# A minibinder against sigma-70 region 2

The starting design was a 64-residue minibinder that met its target with two helices. The target was sigma-70 region 2 from Firmicutes bacterium CAG:582. All structures and binding outcomes described here were computed, not measured.

Target sequence: MKERFNELYQLYKNDIYRLAYSYLLNEQDSEDVIQKVYIKLYNNKKILTLSNDEAKRWLFRICINESKDILKSPWKKLKTTITNDVKDNKTKDDSLVDALNNINPDYRIPLYLFYYEGYSIKEIAKQLKKSESAIKMRLLRGKEALRKEMGGSINE

Starting binder sequence: PRTPEEINEEILDTYVELFLNPLMYAGKYARNGGKPLPKEILEKFREERREIMKKIRELYKELQ

The two are predicted to dock like this:
């Protein structure tokens, strides 16, 4: 069990971090999500007996739920207000991350799952508990939102 | 010669590449235990980002 826990950690910690970051766009919050996900794995030994794919899907579900909880937190709202005053020295690269923040987080997760993780529309629909047509729409709107919000950065 | 639809589809897919770039960077940050990444790794991701931006600009020129 200890070896299987470590195996799943090494296999998927970076994937879980990227998924959280696609939603949160914040390094510290994404690290907090990793910690919460793996605490839940430690406390749910039955997941350790699943196949790699089944365990990964469970880990991603927990990751999405924990990420949504962080955005609802009053502490997050206070922290964001405080840190916005110290971002006066933005670079060209920082402007791309700011543009991503203007995109609905619900578009960012399907884009990540489809284009980076290689999930099918059907698999994303099952993962997010949405219809396939809703996922197709989110992918299209997500790509259009990327073009709209990131288009200014192309000329910089 | 490609059709305008084919060019526009590649433009949208290339914006997806631009979206994925900071996620790949963030994954390396997690692997580094929350420490700042080496300057050369950061510059590699910034260089890749600039090449993606250049590709988008060239696709728009082809569309004209």
């Amino acid at each position: 069990m200890k070896e299987r826990f470590n195996e799943l950690y090494q296999l998927y910690k970076n994937d879980i971090y990227r998924l959280a970051y696609s939603y949160l766009l914040n390094e510290q919050d994404s690290e907090d999500v990793i910690q919460k996900v793996y605490i839940k794995l430690y406390n749910n030994k039955k997941i350790l007996t699943l196949s790699n794919d089944e365990a990964k899907r469970w880990l991603f579900r927990i990751c999405i739920n924990e990420s949504k909880d962080i955005l609802k937190s009053p502490w997050k709202k206070l922290k964001t207000t405080i840190t916005n005053d110290v971002k006066d020295n933005k670079t060209k690269d920082d402007s791309l991350v700011d543009a991503l923040n203007n995109i609905n987080p619900d578009y960012r997760i399907p884009l990540y799952l489809f284009y980076y993780e290689g999930y099918s529309i059907k698999e994303i629909a099952k993962q997010l508990k949405k219809s396939e047509s809703a996922i197709k729409m989110r992918l299209l709107r997500g790509k259009e939102a990327l073009r709209k919000e990131m288009g200014g950065s192309i000329n910089e | 010669p490609r059709t305008p639809e084919e060019i526009n589809e590649e433009i949208l897919d290339t914006y997806v590449e631009l979206f994925l770039n900071p996620l790949m960077y963030a994954g390396k940050y997690a692997r580094n235990g929350g420490k700042p990444l080496p300057k050369e790794i950061l510059e590699k991701f910034r260089e890749e980002r600039r090449e993606i931006m250049k590709k988008i600009r060239e696709l728009y020129k082809e569309l004209q």

Helix 1 made most of the contact. Near its start, binder Leu12 and Asp13 faced target Lys143, with Leu12 also against Arg147. In the middle, binder Tyr15, Val16, Leu18 and Phe19 lay on a largely hydrophobic target surface that included Leu96, Leu100, Leu111, Tyr115, Leu146 and Met150. The far end reached target Tyr17, Tyr21 and Glu27. From helix 2, binder Arg46 and Arg49 formed salt bridges with target Asp93, while Met53, Ile56 and Arg57 gathered around target Ile154.

Each mutant carried one swap and was compared with the template, meaning the best design up to that point.

## The flanks of the interface

The Ala26→Ser mutant was predicted to be neutral for affinity. Alanine, late in helix 1, had rested against target Tyr17 and Tyr21, and serine kept only the Tyr21 contact. A small polar side chain seemed acceptable beside these rings, and the starting design stayed as the template.

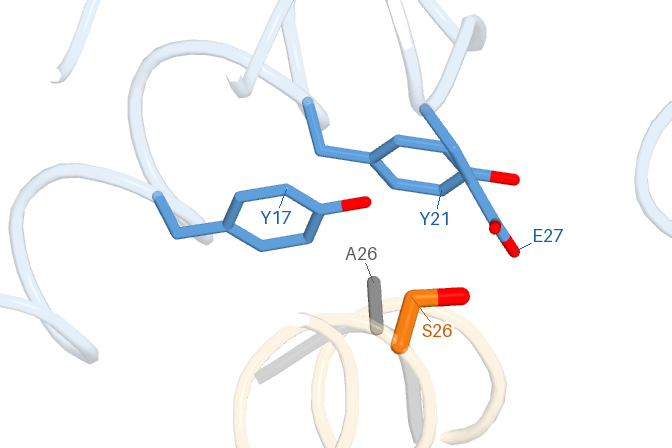
Ala26→Ser beside target Tyr17, Tyr21 and Glu27, with the old side chain in gray, the new one in orange and target residues in blue. The close-ups each come from a single predicted structure, whose polar contacts are dashed; the text goes by what most predictions agree on, which may be fewer bonds.

After Leu12→Ala, modelled binding remained comparable. Leucine had lain along target Lys143 and Arg147, whereas alanine only grazed Lys143. Binder Ile11 picked up a contact with Arg147, which may have made up for the lost bulk. The swap was not kept.

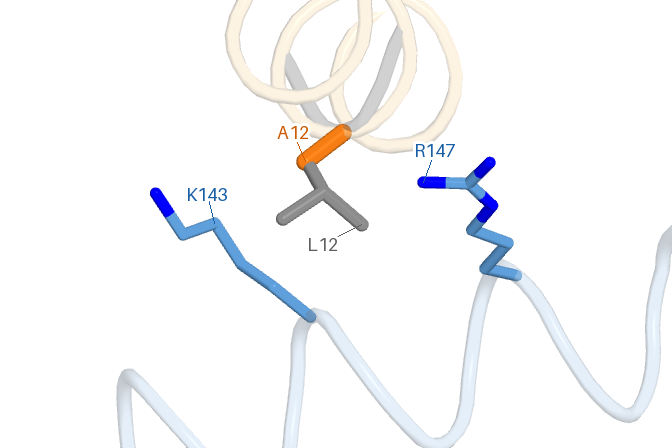
Leu12→Ala with target Lys143 and Arg147.

With Arg49→Lys in helix 2, predicted binding deteriorated. Both side chains touched target Leu96, but only arginine formed the salt bridge with target Asp93. New contacts from binder Leu20 to target Tyr115 and Tyr116 did not compensate. Positive charge alone was apparently insufficient, perhaps because arginine's longer reach and broad guanidinium group suited the carboxylate better.

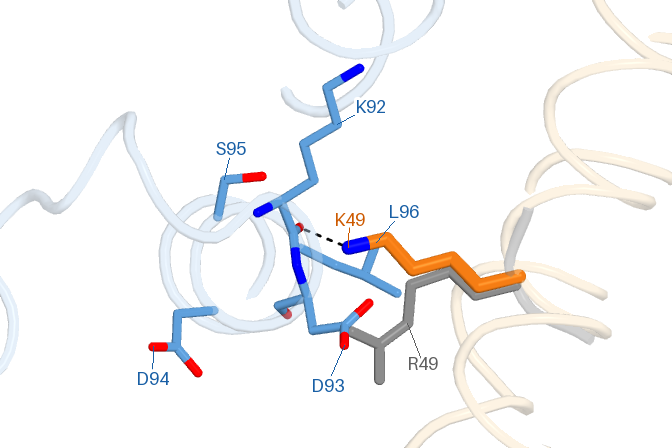
Arg49→Lys with target Asp93, Leu96 and their neighbours.

## The main face of helix 1

Relative to the template, Leu18→Glu greatly weakened the computed association. Leucine had sat against target Leu96 and Met150, and the mutant could not be placed on the target with confidence. The likely cause was the cost of stripping water from a carboxylate to set it between nonpolar side chains.

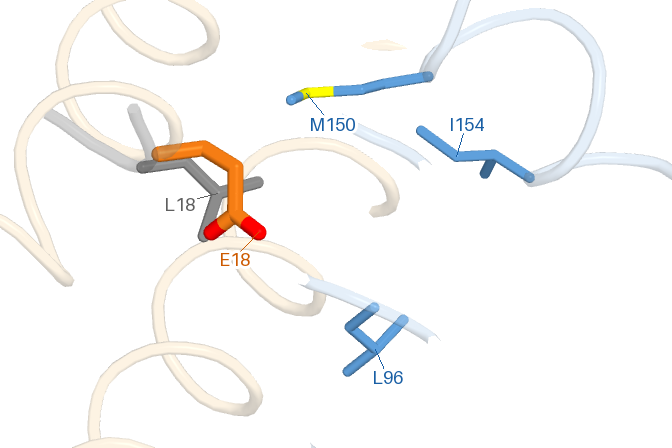
Leu18→Glu with target Leu96, Met150 and Ile154.

Tyr29→Lys yielded a binder predicted to be tighter. Tyrosine, near the end of helix 1, had simply leaned on target Glu27. Lysine kept that contact and added a salt bridge, a plausible source of the gain. Elsewhere, binder Met24 reached target Arg18, and binder Tyr60 lost its hydrogen bond to target Arg147. This mutant became the template.

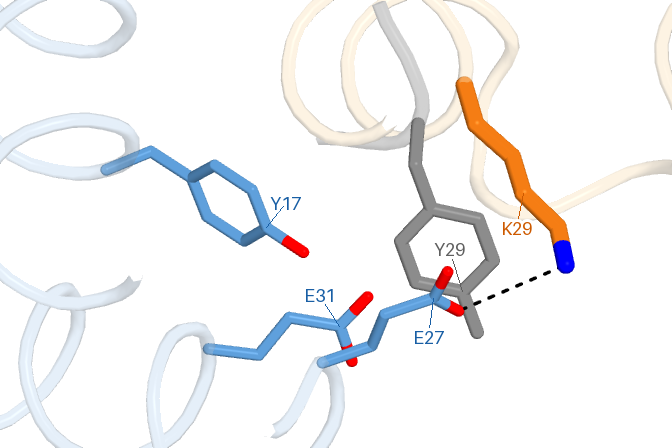
Tyr29→Lys with target Tyr17, Glu27 and Glu31.

There was reason to expect much weaker binding from Val16→Asp. Valine had nestled against target Tyr115 and Lys143, and with aspartate the modelling found no reliable bound arrangement. Although Lys143 offered an opposite charge nearby, the site seemed to need a compact nonpolar group.

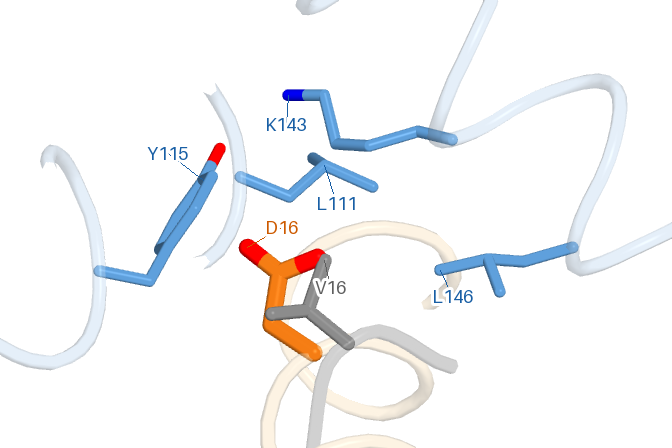
Val16→Asp, laid onto the earlier design's pose, with target Leu111, Tyr115, Lys143 and Leu146.

The Tyr15→Met swap was predicted to reduce affinity sharply. Tyrosine had spread across target Leu146, Arg147, Met150, Gly151 and Ile154, and methionine reached all of these except Gly151. The hydrogen bond from binder Asp13 to target Tyr115 also disappeared, as did the contact from binder Met24 to target Arg18. Glycine leaves an opening on a helix surface, and a flat, rigid ring probably covered it better than a thin, flexible chain could.

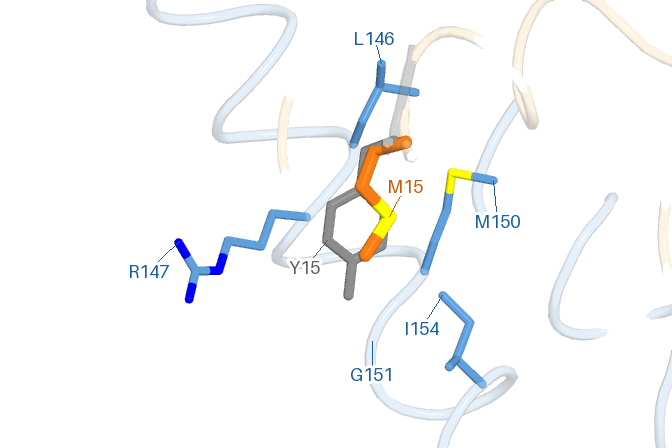
Tyr15→Met with target Leu146, Arg147, Met150, Gly151 and Ile154.

Predicted binding improved after Pro22→Leu. Proline, within helix 1, had touched only target Leu96, while leucine extended to Leu100 and Met150 as well. The swap probably filled spare hydrophobic space, and it also restored a backbone NH that could support the helix.

Other contacts shifted with it. Binder Leu20, Met24 and Tyr25 gained contacts with target Tyr115, Tyr112 and Asp93, respectively. Binder Ala30 left target Tyr17, and binder Lys29 lost both its packing and its salt bridge with target Glu27, so that pairing was evidently dispensable here. The Tyr29→Lys/Pro22→Leu design became the template.

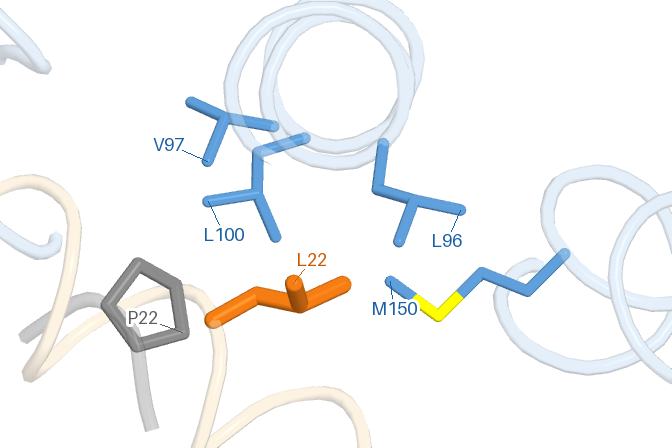
Pro22→Leu with target Leu96, Val97, Leu100 and Met150.

## Around target Arg147, Tyr115 and Asp93

With Ile11→Glu, computed binding was essentially unchanged. Isoleucine had only brushed target Arg147, whereas glutamate formed a salt bridge with it, and binder Leu12 gained a contact with target Glu144. An ion pair at the edge of an interface competes with water, which may explain why it brought no clear benefit. The swap was not adopted.

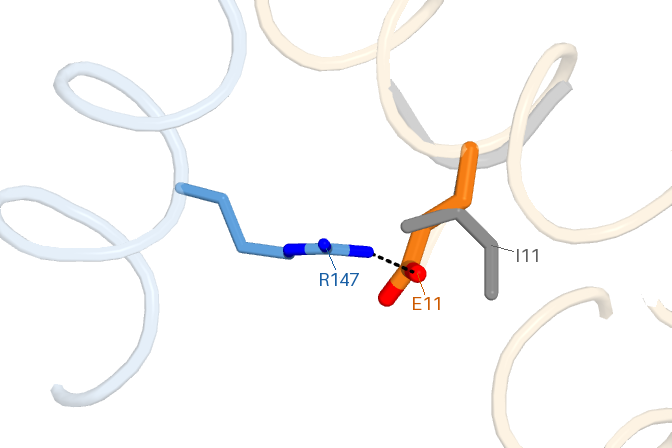
Ile11→Glu with target Arg147.

Val16→Phe markedly weakened the predicted association. In this template, valine touched target Tyr115, Lys143 and Leu146. Phenylalanine left Lys143 and reached target Leu111, while binder Phe19 lost its own contact with Leu111. Binder Leu20 and Met24 also came away from target Tyr115 and Tyr112, and new contacts from binder Leu12 and Leu22 did not offset this. The ring probably crowded its neighbours. Together with the aspartate mutant, this suggested that position 16 was limited in both size and polarity.

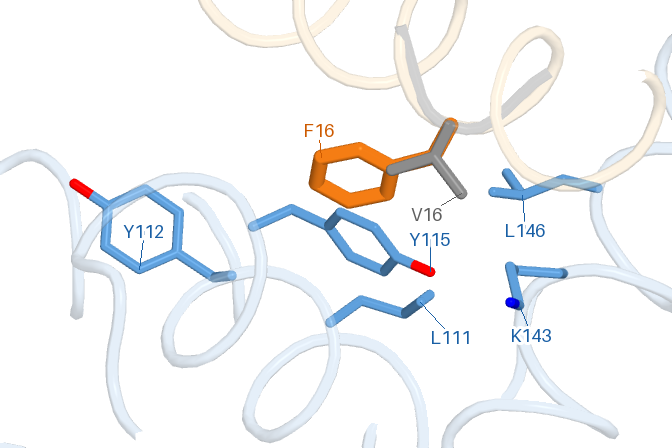
Val16→Phe with target Leu111, Tyr112, Tyr115, Lys143 and Leu146.

Arg46→Lys gave a binder predicted to be equivalent to the template, which was retained. Arginine in helix 2 had formed a salt bridge with target Asp93, and lysine made only glancing contact. The same swap had been costly at position 49, so Arg49 appeared to be the more important partner for that aspartate.

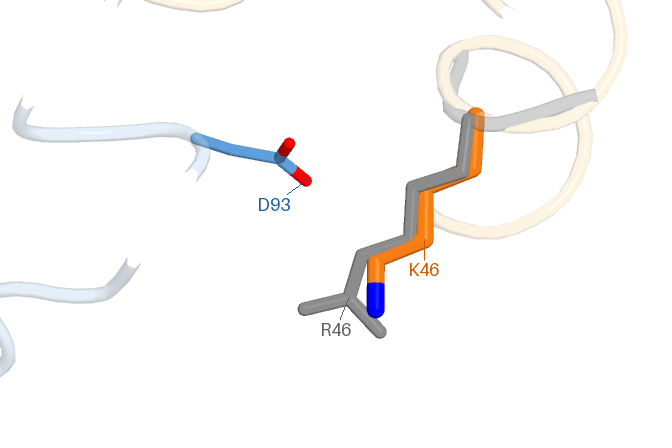
Arg46→Lys with target Asp93.

## The ends of the helix 1 contact face

Gly27→Ile was expected to make binding neither stronger nor weaker. Glycine had made a backbone hydrogen bond to target Tyr17, and isoleucine instead lay against Tyr17, Arg18 and Tyr21. Binder Leu22 gained target Val97, but binder Met24 and Met53 lost target Tyr112 and Leu96. There was room for a larger side chain, though the gains and losses seemed to cancel, and glycine stayed.

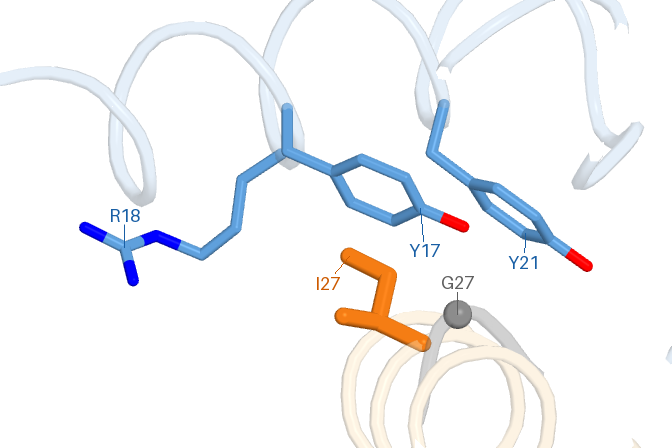
Gly27→Ile with target Tyr17, Arg18 and Tyr21.

The Leu12→Arg mutant was predicted to have lower affinity. Arginine kept the contact with target Lys143, but where leucine had packed on target Arg147, it brought a like charge close. Binder Met24 also lost target Tyr112, and binder Gly27 lost its hydrogen bond to target Tyr17. Since alanine had been tolerated here, repulsion was a likelier explanation than the loss of leucine's packing.

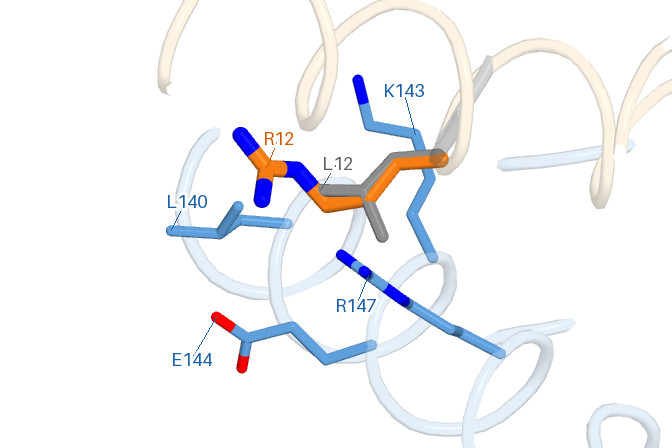
Leu12→Arg with target Leu140, Lys143, Glu144 and Arg147.

Modelled binding deteriorated after Ala30→Met. Alanine had sat against target Tyr21 and Glu27, while methionine exchanged Tyr21 for Tyr17. Binder Gly27 lost its hydrogen bond to that same Tyr17, and binder Leu22 and Met24 lost target Met150 and Tyr112, although some contacts formed elsewhere. The longer side chain may have nudged this end of the helix out of position.

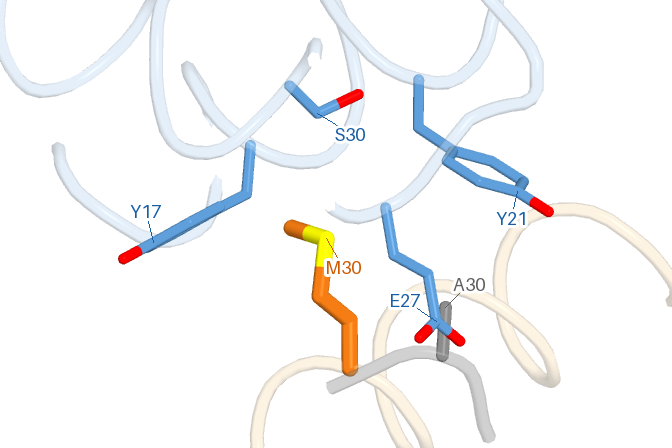
Ala30→Met with target Tyr17, Tyr21, Glu27 and Ser30.

## Around target Leu96

With Leu22→Ile, predicted binding held steady. Isoleucine kept leucine's contacts with target Leu96, Leu100 and Met150 and added Val97. The patch seemed to accept either branched hydrophobic side chain, and the template kept leucine.

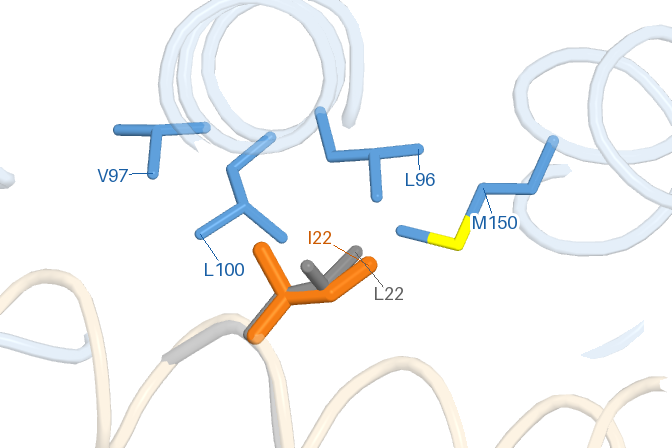
Leu22→Ile with target Leu96, Val97, Leu100 and Met150.

Arg49→Phe weakened the computed association. Arginine had paired with target Asp93 and lain against Leu96, whereas phenylalanine made no lasting contact with the target. In helix 1, binder Phe19 and Leu20 gained contacts while Leu23 and Met24 lost some. Both lysine and phenylalanine at position 49 had given up the Asp93 salt bridge, making its loss the likely common cause.

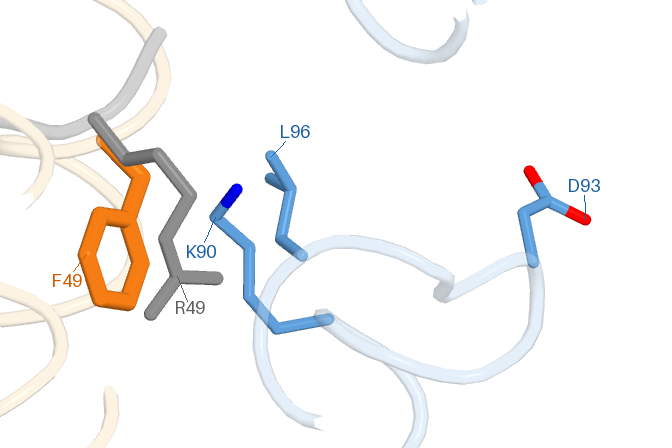
Arg49→Phe with target Lys90, Asp93 and Leu96.

## The resulting design

The best design overall was Tyr29→Lys/Pro22→Leu. It was predicted to bind far better than the starting design, and its interface was modelled with confidence. In the final model, binder Lys29 formed a salt bridge with target Asp94 in place of the earlier one with Glu27.

Final binder sequence: PRTPEEINEEILDTYVELFLNLLMYAGKKARNGGKPLPKEILEKFREERREIMKKIRELYKELQ

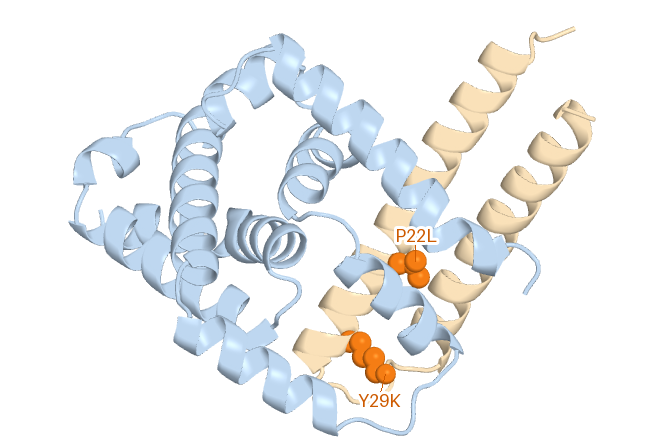
The whole final complex, with the target in pale blue, the binder in pale orange and the side chains that differ from the start as orange spheres.

## What this target wants from a binder

The predictions favored a closely fitted hydrophobic face on binder helix 1. That meant an aromatic ring at position 15 over target Met150 and Gly151, a compact valine at 16 against target Tyr115, and a nonpolar leucine at 18 beside target Met150. At 22, leucine or isoleucine suited the patch formed by target Leu96, Leu100 and Met150. Binder Phe19 also sat in this core, but was never varied.

Around the core, the predictions favored arginine at binder position 49 to pair with target Asp93, lysine over tyrosine at 29 near acidic target residues, and a small alanine at 30. Binder positions 11, 26, 27 and 46 tolerated the swaps tried, and added contacts at 11 and 27 brought no predicted gain.

The changes to avoid, by these predictions, were acidic side chains at binder positions 16 and 18, extra bulk at 16 or 30, loss of the ring at 15, replacement of Arg49, and a positive charge at 12 beside target Lys143 and Arg147.